# Minibinder mutations against C-factor

The target is C-factor from Cyprinoidei.

Target sequence: MNMAALKACSALVSGANRGLGLEMVKQLLEALFRSLGLYTAQDVNGLNLLVNNATVLPQKTMLTATVEDMQNTFNTNVIGALFVIREYLPYLRTAAKASGKPGMSCDKAAVINISTDSASMSFMPVLKEPFPFFPYSISKAGLNMLIIYTARDLKVDEILCISIHPGWVRRDMGGASIDARESVEGMLGVIGSLTEKQNGGFLDYTGETIPW

Starting minibinder sequence: MSKIKKKPLVLVDHDDGLIAISIIRVGDKIKFEVEILEPKNAKKIEELKKKIKKILEEVVEKEEKAQ

Predicted complex (target, then binder):
Amino acid sequence: MNMAALKACSALVSGANRGLGLEMVKQLLEALFRSLGLYTAQDVNGLNLLVNNATVLPQKTMLTATVEDMQNTFNTNVIGALFVIREYLPYLRTAAKASGKPGMSCDKAAVINISTDSASMSFMPVLKEPFPFFPYSISKAGLNMLIIYTARDLKVDEILCISIHPGWVRRDMGGASIDARESVEGMLGVIGSLTEKQNGGFLDYTGETIPW
Amino acid sequence: MSKIKKKPLVLVDHDDGLIAISIIRVGDKIKFEVEILEPKNAKKIEELKKKIKKILEEVVEKEEKAQ
Repeated sequence: MNMAALKACSALVSGANRGLGLEMVKQLLEALFRSLGLYTAQDVNGLNLLVNNATVLPQKTMLTATVEDMQNTFNTNVIGALFVIREYLPYLRTAAKASGKPGMSCDKAAVINISTDSASMSFMPVLKEPFPFFPYSISKAGLNMLIIYTARDLKVDEILCISIHPGWVRRDMGGASIDARESVEGMLGVIGSLTEKQNGGFLDYTGETIPW
Repeated sequence: MSKIKKKPLVLVDHDDGLIAISIIRVGDKIKFEVEILEPKNAKKIEELKKKIKKILEEVVEKEEKAQ
């Protein structure tokens, strides 16, 4: 697991009060603590890793979702993510410039959007189980377009932009599921291994590519 | 703009506010600081600060025992 790229990084995780976000903070702190012997205190005013994790997931179908369900879900899952990126873009640019290295990586500057494989237009038609999270899937498809747009516009800054599916985590939804620890461990391993080859892409927590 | 004074891991909860976490080495010792930078919901952000402090204590204790 290439957790070494996460050492000595400044990171921001949205929606970190519980669940995946809080577990991600825990594992980032563990990685940072293990690397403190190698830490050089280069005190730059920058942000290396931004994780848009804040999300809402109302259990509604195409037939039961209200206008309010759709609006609130879009506001958090899409609009919220955009404005977090905009708020911290100056710090992402500062970190990218301070790196001095060519290319892209999470210890330089990266934006990670937590998405879902149910936002894949290729996968949705072939899902075998009922999936009663209509506003969520629609919003995450919008979030997927947001990251593609962002990856294109921020390429000149060498800011890595990716969507990642955390798996179906226990306690947040039904069906087949994994625990938050496994999901976050996988995602941080994937994030730590990213290069420009994955920029603007869509991966799951195991590192497999998800079709749009 | 953010009031980041150190090289921290920064936690953001957009509804409740912004917390900064700093871990620094002072001689042979590890120090950490958890600071609320932008309180938006004072009660909820204080709850989060407490959770983070507990996590930090567990991380430090676990890693020190592993050595």

All structures and binding changes described here are computational predictions rather than experimental observations.

Step 1. I4L/V12L is predicted to leave binding about where it is in the starting design, which remains the running best. On the binder's first strand, Val12 touches target Leu12 and forms backbone hydrogen bonds with target Val13 and Gly15. The longer leucine gives these up and rests against target Ala16 and Val25, so gains and losses may cancel. Binder loop position 4 loses only a faint contact with target Asn45.

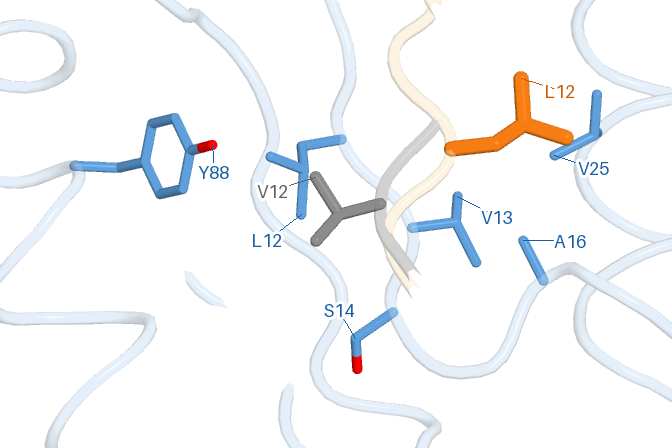
V12L near target Leu12, Val13, Ala16 and Val25, with the old side chain gray, the new one orange and target residues blue. Each close-up shows one of several predicted models, with close polar atoms joined by dashes; the text counts only contacts that most of the models share.

Step 2. S2Y/L9V/I23F is computed to be neutral and is not kept. Binder position 2 finds no lasting partner either way. In the binder's opening loop, Leu9 lies against target Ala11, Leu28 and Leu29, whereas valine pairs with the Ala11 backbone and meets target Leu32. On the second strand, Phe23 retains isoleucine's contacts with target Leu32 and Leu36 and adds Leu29. This nonpolar helix face stays covered, which may explain the tie.

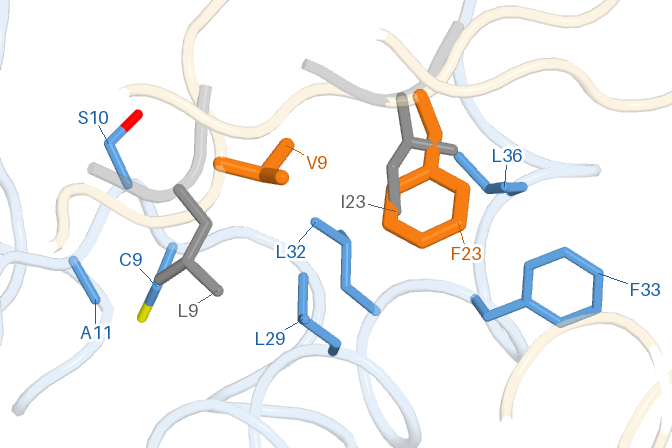
L9V/I23F with target Ala11, Leu29, Leu32 and Leu36.

Step 3. K5H makes no appreciable difference to predicted binding, and the running best stands. Lys5, in the binder's opening loop, only grazes target Asp43, and histidine has no persistent contact. Despite their opposite charges, the lysine and aspartate appear to contribute little as a pair.

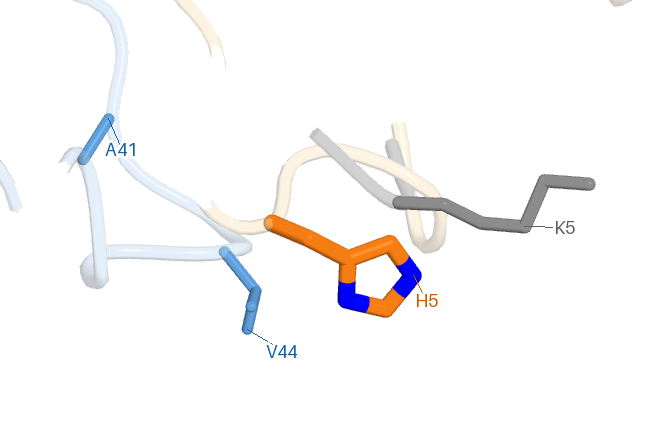
K5H near target Ala41 and Val44, with the old binder laid onto the new pose.

Step 4. I21R/I55V is predicted to diminish binding sharply and is dropped. Binder Ile21, on the second strand, sits against target Leu29, while Ile55, on the binder's helix, meets target Leu22 and Lys26. The mutant cannot be placed reliably on the target, so its contacts are unknown. Burying a charged arginine beside leucine is plausibly costly, but the shorter side chain at 55 could also contribute.

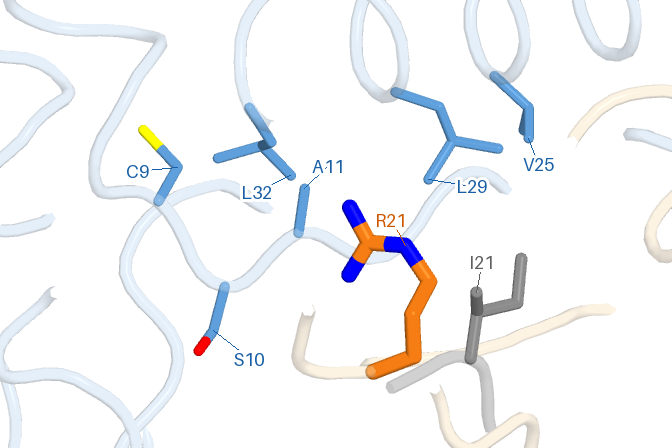
I21R with target Val25, Leu29 and Leu32.

Step 5. V10A/L48F is computed to be unfavorable, leaving the running best unchanged. Val10, on the binder's first strand, pairs with the backbone of target Ala11; alanine merely brushes that residue and target Leu29. On the binder's helix, Phe48 keeps leucine's contact with target Asn17 and reaches Leu22, but binder Lys51 loses its hydrogen bond to the Asn17 backbone. Either a looser strand or the bulkier ring could be responsible.

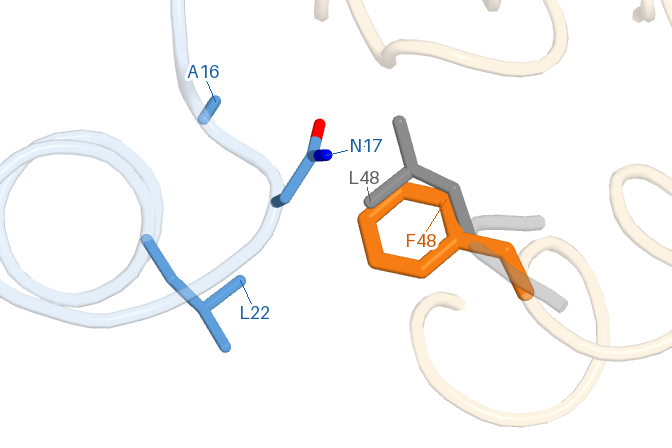
L48F beside target Ala16, Asn17 and Leu22.

Step 6. With I23Y, predicted binding is essentially unchanged, and the mutation is not retained. This second-strand position keeps its contact with target Leu36 and exchanges target Leu32 for Ala41. Binder Arg25 also gains a hydrogen bond to the backbone of target Tyr39. As in step 2, the site seems to have room for an aromatic ring without rewarding it.

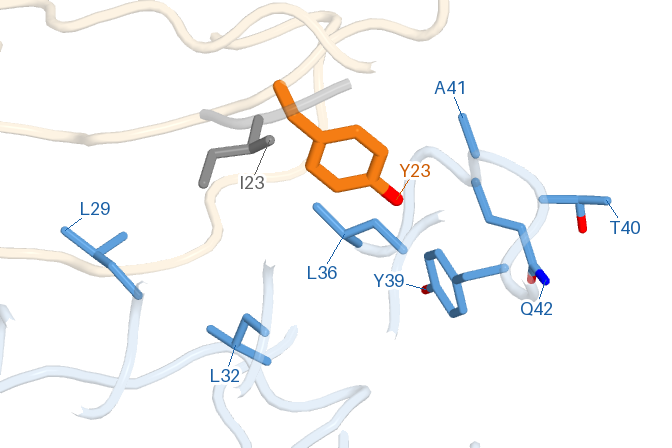
I23Y among target Leu32, Leu36, Tyr39 and Ala41.

Step 7. R25Y is computed to be neutral, so the running best stays. On the binder's second strand, arginine skims target Leu36 and Gly37, and tyrosine is just as loosely associated with Leu36 and Tyr39, suggesting a peripheral position. A new salt bridge between binder Lys7 and target Asp43 brings no evident net benefit.

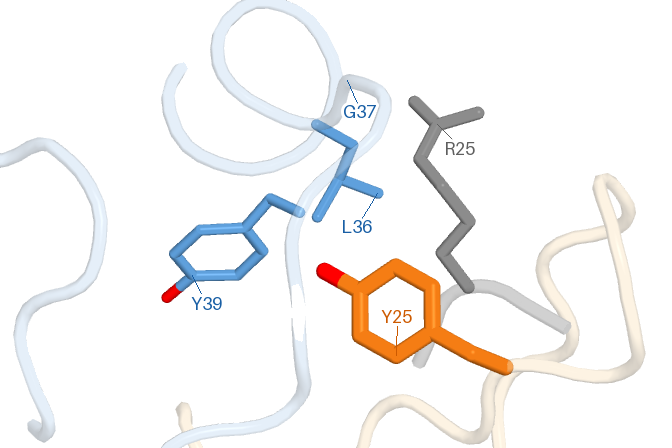
R25Y near target Leu36, Gly37 and Tyr39.

Step 8. L11H/D13P/E63D is predicted to diminish binding and is discarded. The binder adopts a different pose. On its first strand, position 11 leaves target Val25 for a marginal contact with Asn75, and position 13 moves from the fringe of target Gly15 and Asn17 to Asn72. On its helix, Asp63 still meets target Phe33 but lacks glutamate's salt bridge to Arg34. Histidine is more polar than leucine and proline cannot donate a backbone hydrogen bond, so disrupted strand pairing is a plausible cause, though no mutation is tested alone.

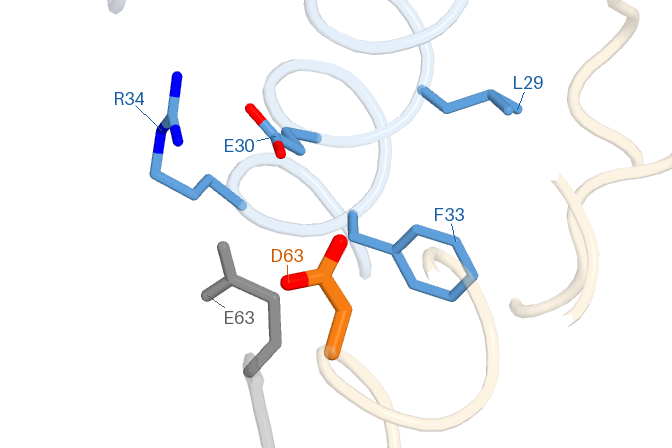
E63D with target Glu30, Phe33 and Arg34.

Step 9. The combination L9P/V12I/E63D is computed to be unfavorable and is not carried forward. The pose shifts. In the binder's opening loop, Pro9 bonds to the backbone of target Ala11 but loses leucine's nonpolar contacts with target Leu28 and Leu29. Binder Ile12 meets target Val25 instead of pairing with Val13 and Gly15, and binder Asp63 again loses target Arg34. Other substitutions at 9 and 12 are tolerated in steps 1 and 2, so the cost may lie in these particular residues or their combination.

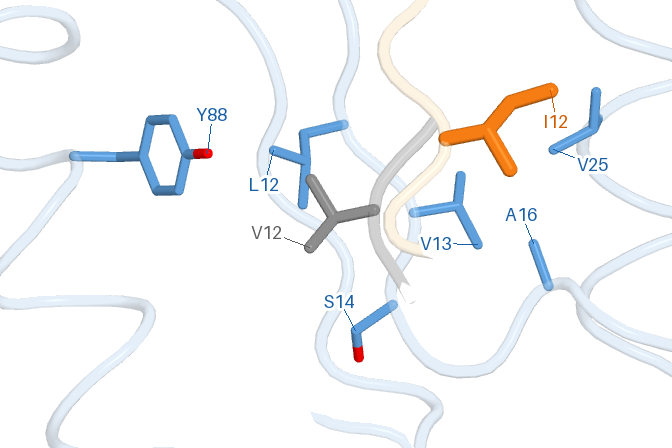
V12I near target Leu12, Val13, Ala16 and Val25.

Step 10. Predicted binding holds level with M1I/S2A/D13N, and the running best is retained. At the binder's N-terminus, Ile1 adds target Tyr88 to methionine's contact with Tyr91, and the previously unengaged position 2 hydrogen-bonds to Tyr91 through its backbone. On the first strand, where Asp13 makes only glancing contacts, Asn13 lies against target Leu12 and Ser14 and pairs with the Val13 and Gly15 backbone. These added contacts do not explain the flat result.

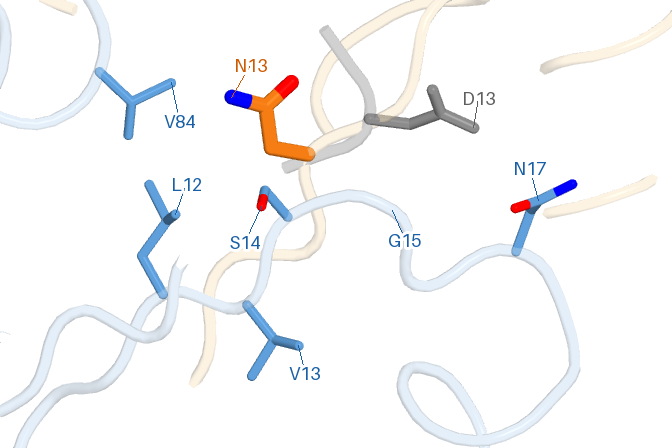
D13N alongside target Leu12, Val13, Ser14 and Gly15.

Step 11. R25I/V60A is predicted to diminish binding and is set aside. Binder position 25 loses its tenuous contacts with target Leu36 and Gly37. On the binder's helix, Ala60 still touches target Phe33, but offers the ring less nonpolar surface than valine does. Since Arg25 is replaceable in step 7, V60A is the likelier cause, although the two mutations are not separated.

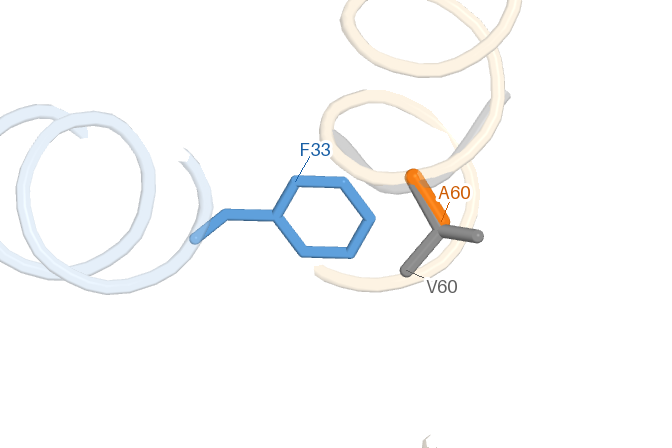
V60A beside target Phe33.

Step 12. K7W is predicted to boost binding and becomes the running best. Lys7, in the binder's opening loop, hovers near target Ser10, Tyr39 and others without settling against them. Tryptophan nestles against target Val44, Gly46, Leu47, Tyr88 and Tyr91, with hydrogen bonds to Ser10 and the Gly46 backbone. Its broad ring probably suits this aliphatic and aromatic patch better than a flexible, charged chain. Binder Met1 and Val10 also gain contacts, and the improvement traces to this single mutation.

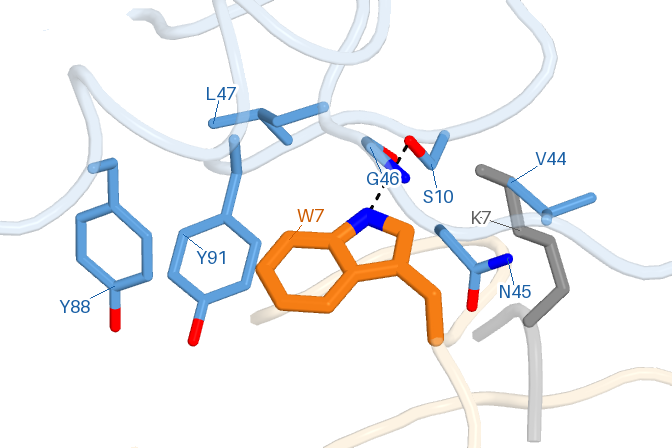
K7W with target Ser10, Val44, Gly46, Leu47, Tyr88 and Tyr91, the old binder laid onto the new pose.

Step 13. Added to K7W, K6N/H14V is computed to be favorable, and both mutations join the running best. Binder loop position 6 has no stable contact before or after. On the first strand, His14 touches and hydrogen-bonds to target Asn17; valine gives up the bond but fits along target Gly15, Ala16 and Asn17. A compact, strand-favoring side chain may sit more closely against this target loop, making H14V the more likely contributor. Binder Trp7 meanwhile loses contact with target Tyr88.

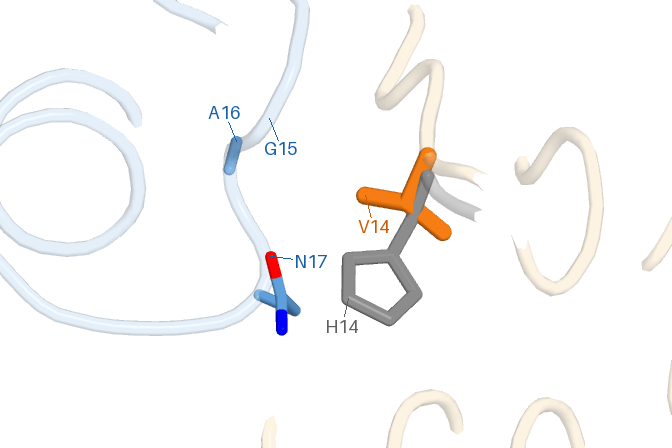
H14V beside target Gly15, Ala16 and Asn17.

Step 14. I23P/I52L/L56A is predicted to boost binding further, and all three are carried forward. On the binder's second strand, Ile23 by now touches target Leu36 and Tyr39, whereas proline meets Leu32 and Leu36. On the binder's helix, position 52 gains faint contacts with target Leu22 and Val25, and Ala56 largely withdraws from target Leu29. Elsewhere, binder Pro8 reaches target Leu32 and binder Ile30 reaches target Phe33, while Trp7 loses its hydrogen bonds. Smaller side chains may let the binder settle differently against the target helix, but no one mutation can be credited.

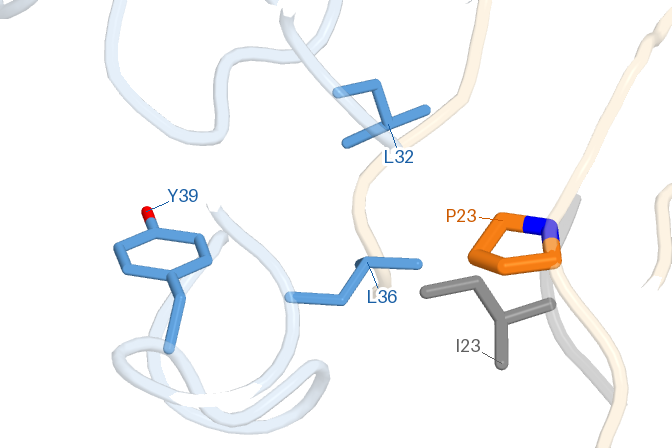
I23P with target Leu32, Leu36 and Tyr39.

Step 15. N6K/V14T/A56V is computed to be neutral against the running best and is not adopted. Binder Lys6, like asparagine, has no lasting partner. Thr14, similar to valine in shape but more polar, keeps only target Asn17, while binder Asp13 gains a backbone hydrogen bond with target Ala16 that may compensate. On the binder's helix, Val56 grazes target Leu29 much as alanine does.

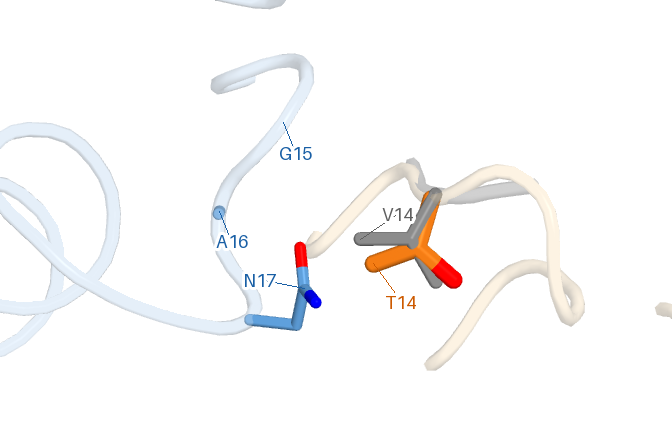
V14T beside target Gly15, Ala16 and Asn17.

Step 16. N6K/D16Y/E63Y leaves predicted binding about the same, and the running best stands. In the binder's loops, position 6 stays unengaged and position 16 acquires only a light contact with target Asn17. On the binder's helix, Tyr63 keeps glutamate's contacts with target Phe33 and Arg34. It loses the salt bridge to Arg34 but also removes a negative charge near target Glu30, effects that may offset each other.

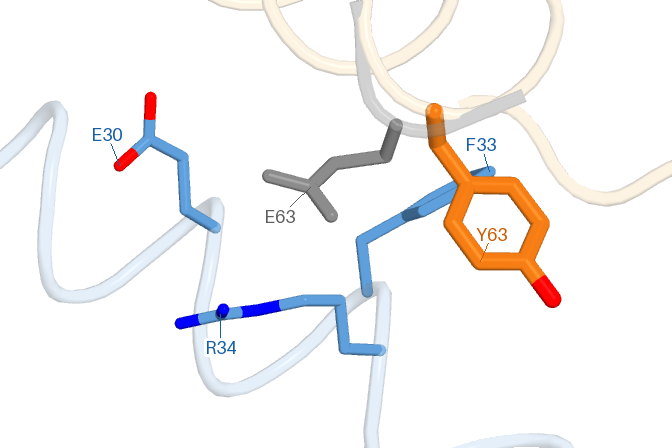
E63Y with target Glu30, Phe33 and Arg34.

The best design overall is that of step 14, which carries K6N/K7W/H14V/I23P/I52L/L56A. It is computed to be far more favorable than the start, and its interface is predicted with confidence.

Final sequence: MSKIKNWPLVLVDVDDGLIAISPIRVGDKIKFEVEILEPKNAKKIEELKKKLKKIAEEVVEKEEKAQ

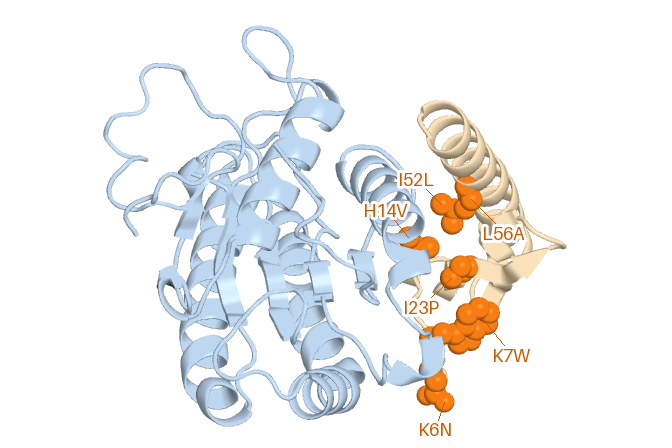
The final complex, with the target pale blue, the binder pale orange and side chains that differ from the start as orange spheres.

The predictions favor a binder that pairs its backbone, around positions 9 to 13, with target Ala11, Val13 and Gly15, and covers the neighboring target helix with nonpolar side chains. Binder Val10, Val12, Ile21, Pro23, Ile30, Phe32, Ile55, Val59 and Val60 supply that cover, spanning target Leu22 to Leu36. At the edge, binder Lys62 and Glu63 form salt bridges with target Glu30 and Arg34, though the latter appears replaceable.

Tryptophan at binder position 7 is the one gain isolated by a single mutation, although its initial contacts do not all persist. A compact valine or threonine suits position 14, and Pro23, Leu52 and Ala56 are favored as a set. The changes to avoid, each seen only in combination, are a charge at 21, smaller side chains at 10, 55 or 60, proline at 9 or 13, histidine at 11 and phenylalanine at 48. Ile12, Ile25 and Asp63 in the binder likewise appear only in variants predicted to bind less well.